Side-chain swaps in a nanobody designed against a multi-ubiquitin domain-containing protein

Target, a bacterial multi-ubiquitin domain-containing protein: MSEHQTAEVDDDNVVDLLDVEECGKAGRKPPKARRYRIRIDKERYVVEVPEMTGRALLVLAGKTPPEQFTISQKLRGGQTETIGLDDVADFTRRGVERFMTLPLDQTEG

Starting nanobody binder, numbered sequentially along the chain: QLQLVESGGGLVQAGGSMRLSCAASRNIEYYSVGWHRQAPGKQRELVAKILFRYTSYADSVKGRFTISRDNTKNTVYLQMNSLKVEDTAVYYCAARFLVREEYYWGQGTQVTVSS

Backbone model:
Amino acid sequence: MSEHQTAEVDDDNVVDLLDVEECGKAGRKPPKARRYRIRIDKERYVVEVPEMTGRALLVLAGKTPPEQFTISQKLRGGQTETIGLDDVADFTRRGVERFMTLPLDQTEG
Amino acid sequence: QLQLVESGGGLVQAGGSMRLSCAASRNIEYYSVGWHRQAPGKQRELVAKILFRYTSYADSVKGRFTISRDNTKNTVYLQMNSLKVEDTAVYYCAARFLVREEYYWGQGTQVTVSS
């Protein structure tokens, strides 16, 4: 068997569970998986999709209404990228480690 | 709290097409929604599921069935083409919120494919 399932193939014959943080820290290209374990702040979640919008990630993490929060992803090597509410965070992208949230209006007087 | 109502089932000739609808009582944007079927004397099996824009299908229906959703109508559809007698079953819509374990089920709609 020289070929294995990829992210573009339906969910048959794919990895059962991918830990995104572990894969990202190892620098490997994540394979297509049936489920993805992702970290948001200090909590971990298992989802059955390879990507989610920033809005959906905030809702998953209980940060509602999502318009009152920001969400960022930490990449291998220390880079941090802010994810817009309607932008897509791709769990199969190489180097994604975790997600972090902050309230949007921290200093409004 | 989430209620699901299936419609669109009935009798169809083999080789024909049919579209099932699953209407939800509230917004289902963050729900994984699937169609399951149960033929007489068999176990209920997952046929197709959708969460956001991502879909998956049982091998027996790939290329013939298409699941889709319209969040503005709180409705999920199953387009069934090239129907076979073995597709005869009661089709159930089921949904769950993202990572929660609780499933909500419809009461089912009969699909009968005659040769």

All structures and changes in binding were computed predictions, not laboratory measurements.

(1) Predicted engagement of the target by the L98V variant waned sharply. In the starting design, L98 of the binder's CDR3 loop rested against target L60. Valine is shorter and may have failed to reach this helix residue, although the variant could not be placed reliably on the target.

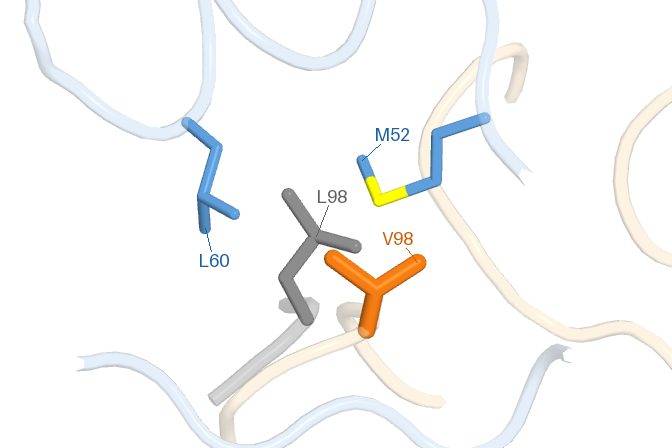
The L98V swap, with the old side chain in gray, the new one in orange and target M52 and L60 in blue. Here and below, any dashes link polar atoms that lie close in one sampled model; the discussion ignores those that don't recur across predictions.

(2) The Y30L variant was predicted to bind less tightly than the running best, still the starting design. Binder Y30, in CDR1, had lain against target A56 and V59. No dependable pose emerged with leucine, which may cover that helical surface less well than a flat ring.

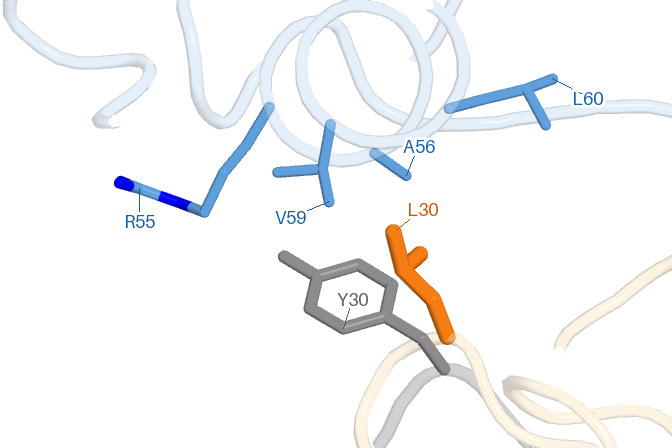
Y30L beside target R55, A56, V59 and L60.

(3) K49R+F52Y made the binder's modelled binding far worse. In CDR2, K49 had formed a salt bridge with target E48 while lying near the like-charged target R34, and F52 had contacted target M52 and A56. A bulkier cation or a hydroxyl on a nonpolar patch could have been responsible, but the pose was uncertain and the swaps were not separated.

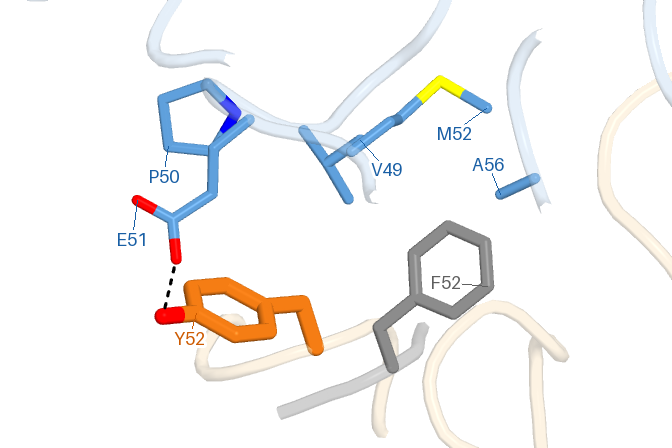
F52Y among target V49, P50, E51, M52 and A56.

(4) Judged against the running best, Y54V conferred diminished predicted binding. Binder Y54, in CDR2, had covered target V49, P50 and E51 and hydrogen-bonded to the last of these. Valine is probably too small to span that stretch, though no trustworthy placement was available to show it.

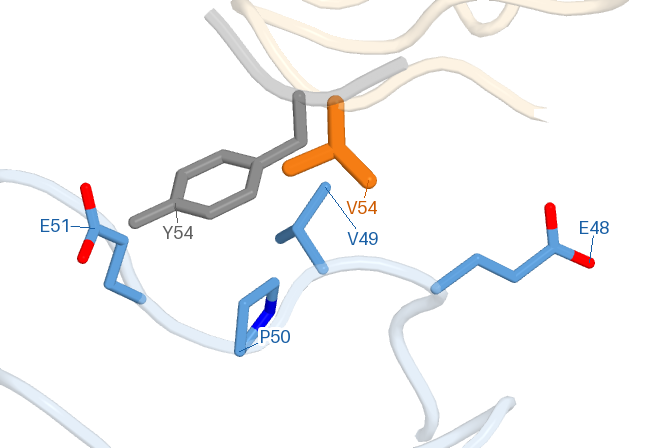
Y54V next to target E48, V49, P50 and E51.

(5) Computed engagement of the target by the Y30V variant fell steeply, and its binding mode was left unresolved. The decline exceeded that with leucine, suggesting that a short, branched side chain was even less able to replace the ring against target A56 and V59.

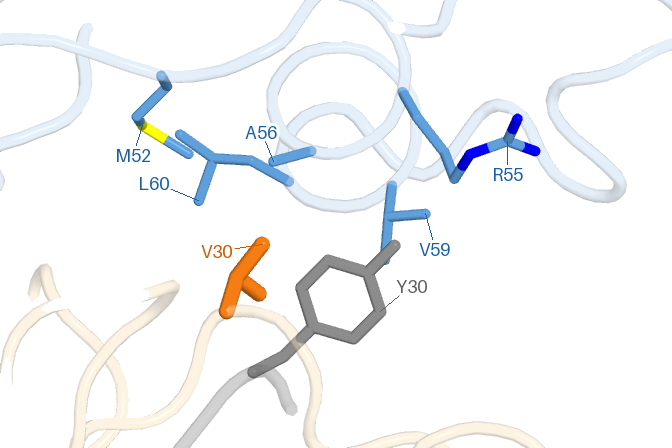
Y30V with target M52, R55, A56, V59 and L60.

(6) The Y54I+L98F variant was expected to bind about as tightly as the running best. Binder I54 kept the packing against target V49, P50 and E51 but lacked the hydrogen bond, while binder F98 reached target M52 as well as L60. A gain at one site may have offset a loss at the other. Neither swap was kept.

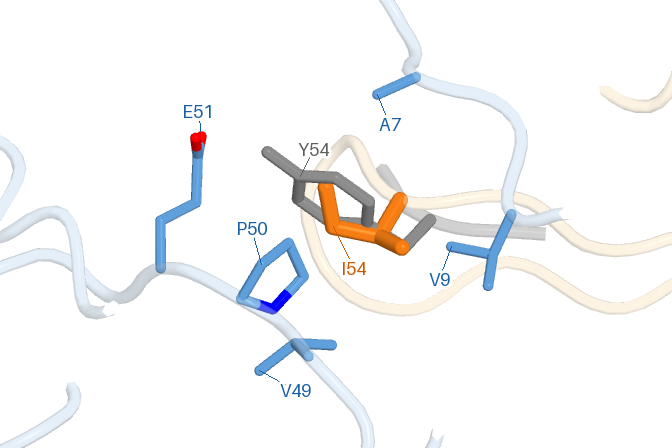
Y54I amid target A7, V9, V49, P50 and E51.

(7) K49H+F52W made the nanobody a much worse binder in the prediction, with no reliable pose. Histidine is shorter than lysine and mostly uncharged, so it would be a poor partner for target E48. Tryptophan might also have crowded target M52 and A56, and either swap could account for the loss.

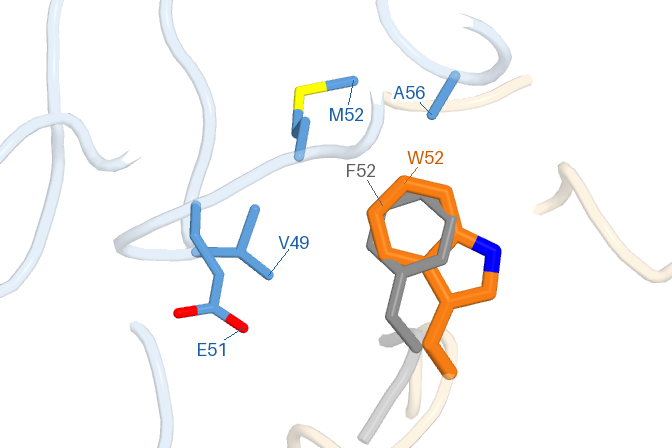
F52W near target V49, E51, M52 and A56.

(8) Relative to the running best, Y30K conferred weaker predicted binding. The swap put a flexible, charged side chain where the ring had met target A56 and V59. Those nonpolar residues offer nothing to a charge, a plausible explanation that the uncertain pose could not confirm.

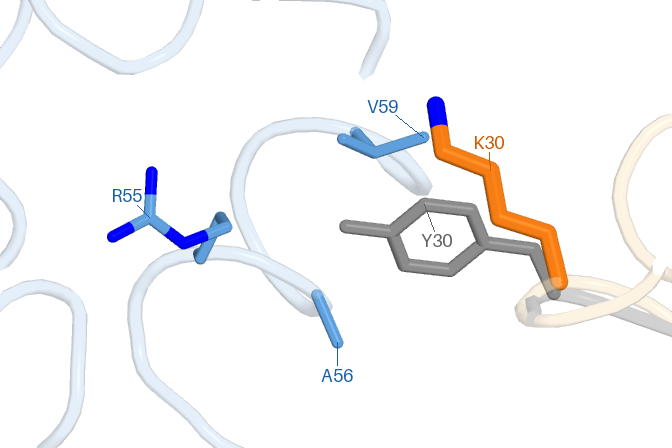
Y30K laid onto the earlier design's pose, with target R55, A56 and V59.

(9) Predicted engagement of the target by the L98M variant intensified. Binder M98 retained the contact with target L60 and added target M52, and binder V99 gained a contact with target Y45. Given the loss with valine and the similar contacts of phenylalanine, nonpolar reach appeared to matter here. This variant became the running best.

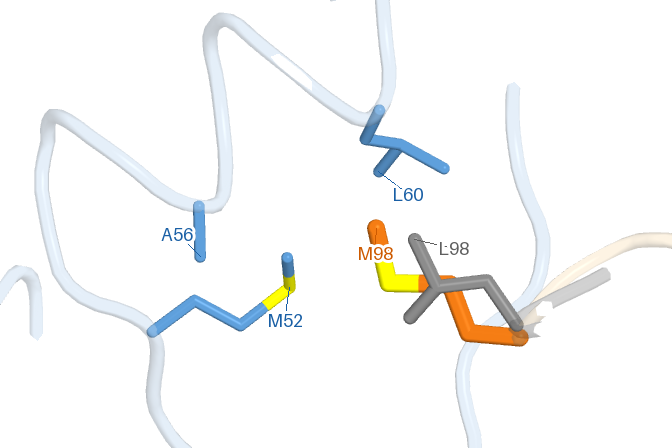
L98M alongside target M52, A56 and L60.

(10) The modelled complex with the R53F+S56T variant was less tight than that of the running best. Binder R53, in CDR2, had made a salt bridge with target E51 and a backbone hydrogen bond with target A7. Phenylalanine made neither and lay against target H4, while binder T55 lost a hydrogen bond to the target A7 backbone. Binder position 56 had no consistent contact before or after, so R53F was the likelier cause, though it was not isolated.

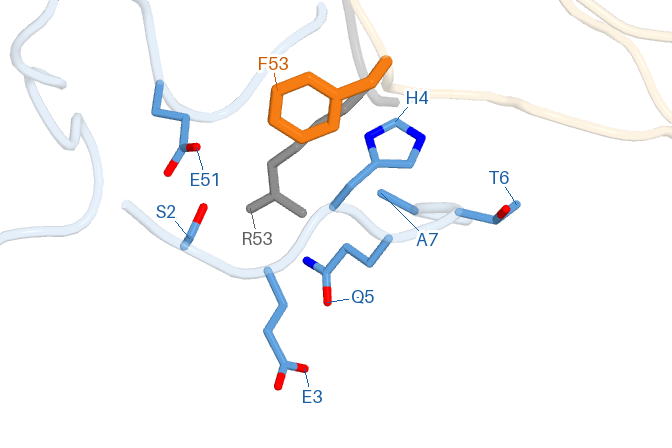
R53F with target S2 through A7 and E51.

(11) R53Y+R96N made the binder's computed binding worse. Two salt bridges disappeared, from binder R53 to target E51 and from binder R96, in CDR3, to target E48. The tyrosine only grazed target M1, H4 and Q5, without the backbone bond to target A7, and the asparagine found no lasting partner. Binder M98 also lost contact with target M52.

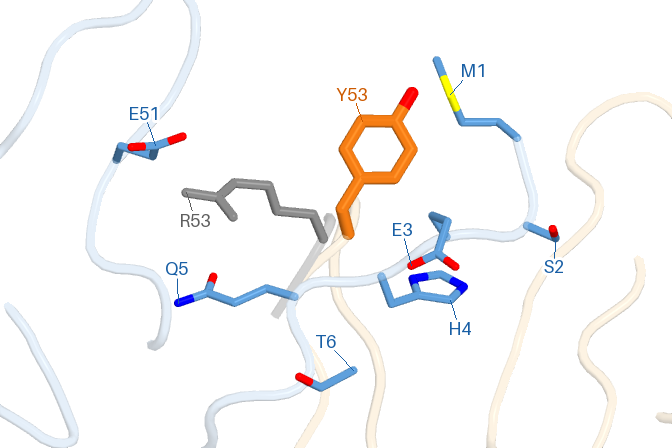
R53Y beside target M1 through T6 and E51.

(12) Judged against the running best, T55M+Y57R conferred improved predicted binding. In CDR2, M55 gave up threonine's side-chain hydrogen bond but packed against target E8 as well as T6, and its backbone paired with target V9 as well as A7. Binder R57 kept the packing against target E8 and added a salt bridge to it. Elsewhere, binder M98 gained target V59 and binder V99 lost target Y45. Both swaps plausibly helped to hold the target's acidic N-terminal loop, and they were carried forward together.

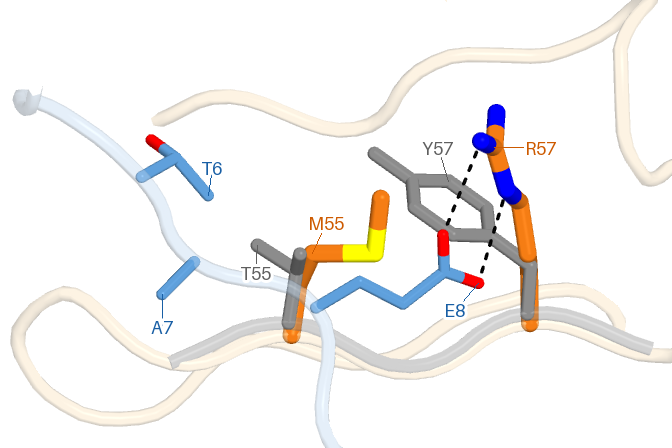
T55M+Y57R along target T6, A7 and E8.

(13) Modelled engagement of the target by the R53W variant persisted essentially unchanged. Tryptophan exchanged the salt bridge with target E51 for a hydrogen bond, kept the backbone bond to target A7 and packed against target H4, E51, T53 and V88. Retaining both polar links, unlike phenylalanine or tyrosine in the earlier background, may explain why it was tolerated. It was not adopted.

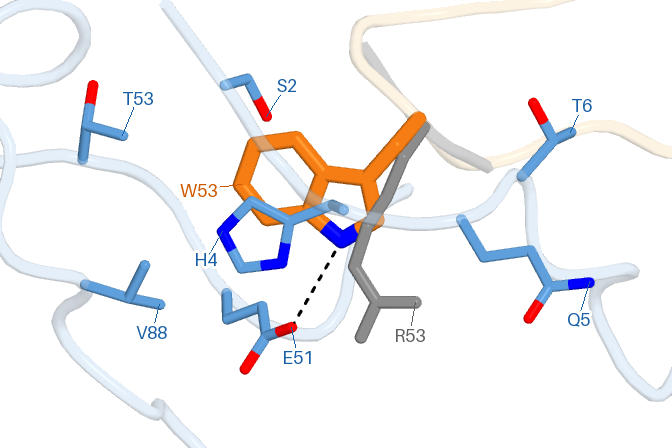
R53W among target H4, Q5, T6, E51, T53 and V88.

(14) The I50F variant was predicted to bind less tightly than the running best. Both the old and the new side chain at this CDR2 position merely brushed target T6, so the contacts did not explain the decline.

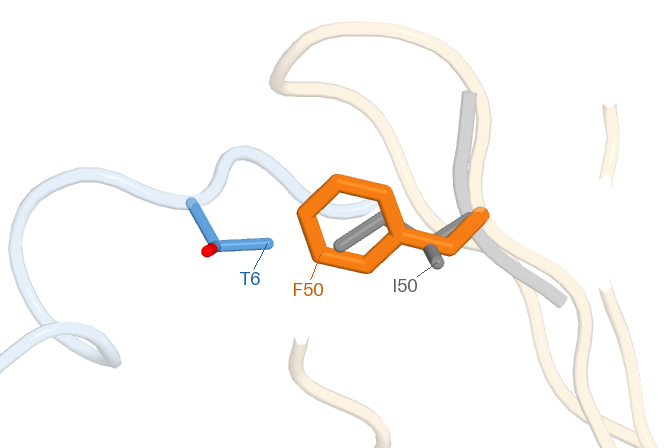
I50F near target T6.

(15) R57H+R96Y made the nanobody bind worse in the prediction. Each arginine's salt bridge gave way to hydrogen bonding, from binder H57 to target E8 and from binder Y96 to target E48, and binder M55 no longer lay against target E8. The loss of charge pairing may have outweighed new contacts of binder F97 with target L60 and binder V99 with target Y45.

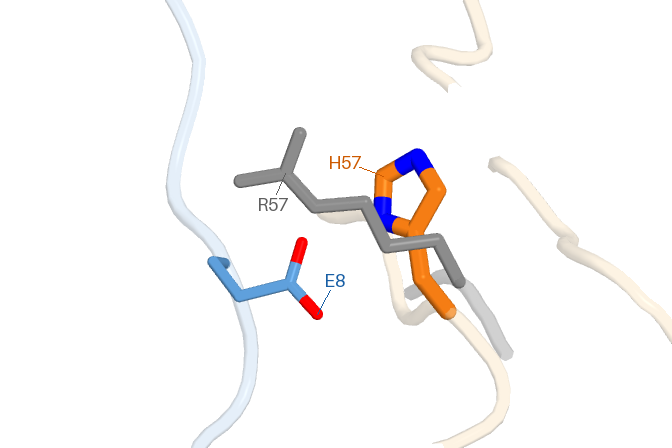
R57H next to target E8.

(16) Compared with the running best, Y54L+V99I conferred greatly diminished predicted binding. Binder L54 still touched target V9, V49 and P50, but lost target A7 and E51, including the hydrogen bond. In CDR3, I99 contacted target L60 as valine had. The contacts thus pointed toward Y54L, although a cost from V99I could not be excluded.

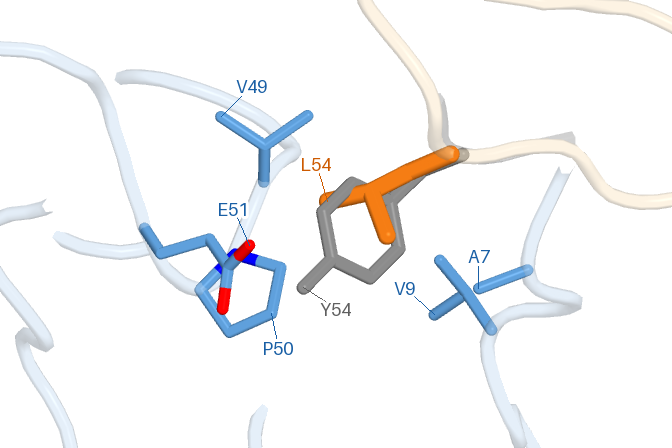
Y54L amid target A7, V9, V49, P50 and E51.

(17) Computed engagement of the target by the Y30F+V99G variant strengthened. Binder F30 preserved the ring's packing against target A56 and V59, suggesting that the hydroxyl was dispensable. Binder G99 only skimmed target V46 and L60, while its neighbour M98 gained target A56. Glycine may have let CDR3 settle against the helix, but neither swap was tested alone. Both entered the running best.

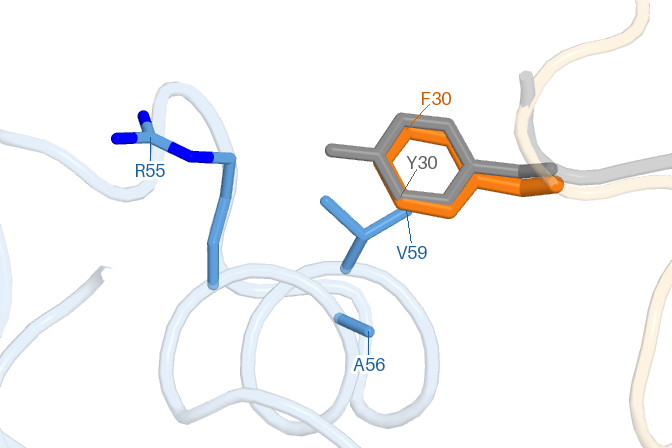
Y30F beside target R55, A56 and V59.

(18) The R96N variant was expected to bind about as tightly as the running best. The salt bridge with target E48 vanished and no stable contact replaced it, implying that it contributed little in this background. This hinted that the accompanying swaps mattered more in variants 11 and 15. Binder R96 was retained.

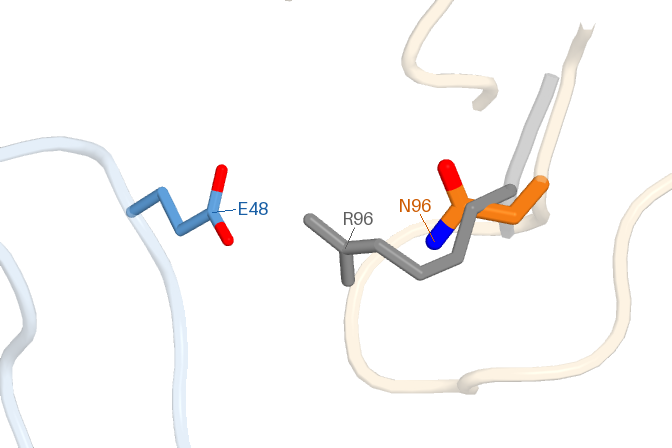
R96N with target E48.

The best design overall was variant 17, which carried Y30F+T55M+Y57R+L98M+V99G and was predicted to bind far better than the start, with a confidently modelled interface.

Its sequence: QLQLVESGGGLVQAGGSMRLSCAASRNIEFYSVGWHRQAPGKQRELVAKILFRYMSRADSVKGRFTISRDNTKNTVYLQMNSLKVEDTAVYYCAARFMGREEYYWGQGTQVTVSS

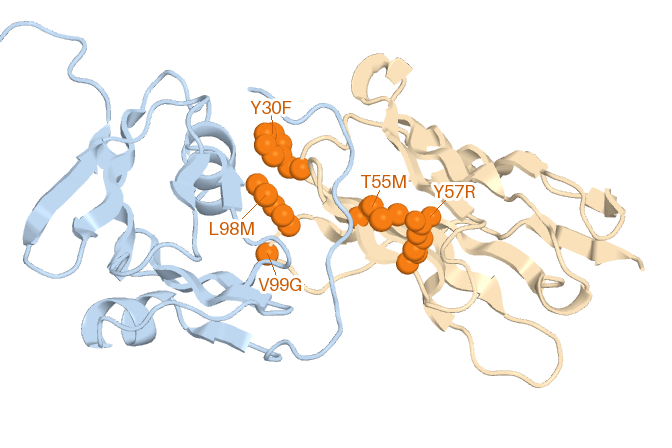
The whole final complex, with the target in pale blue, the binder in pale orange and the side chains that differ from the start as orange spheres.

The predictions favored nonpolar cover for target M52, A56, V59 and L60: an aromatic ring at binder position 30, phenylalanine at 52 and methionine at 98, with glycine at 99 favored in combination with F30. Around target E48 to E51, they favored binder L51 and Y54 for packing, K49 for a salt bridge, and arginine or tryptophan at binder position 53 to bond with target E51. Along target T6 to V9, they favored the binder pair M55 and R57, which combined backbone hydrogen bonds, packing and a positive charge facing target E8. The charge at binder position 96 appeared optional.

Among single swaps in the binder, the predictions disfavored nonaromatic residues at position 30, valine at 54 or 98, and phenylalanine at 50. They also disfavored replacing K49 and F52 together, as well as the paired swaps that included R53F, R53Y, Y54L or R57H.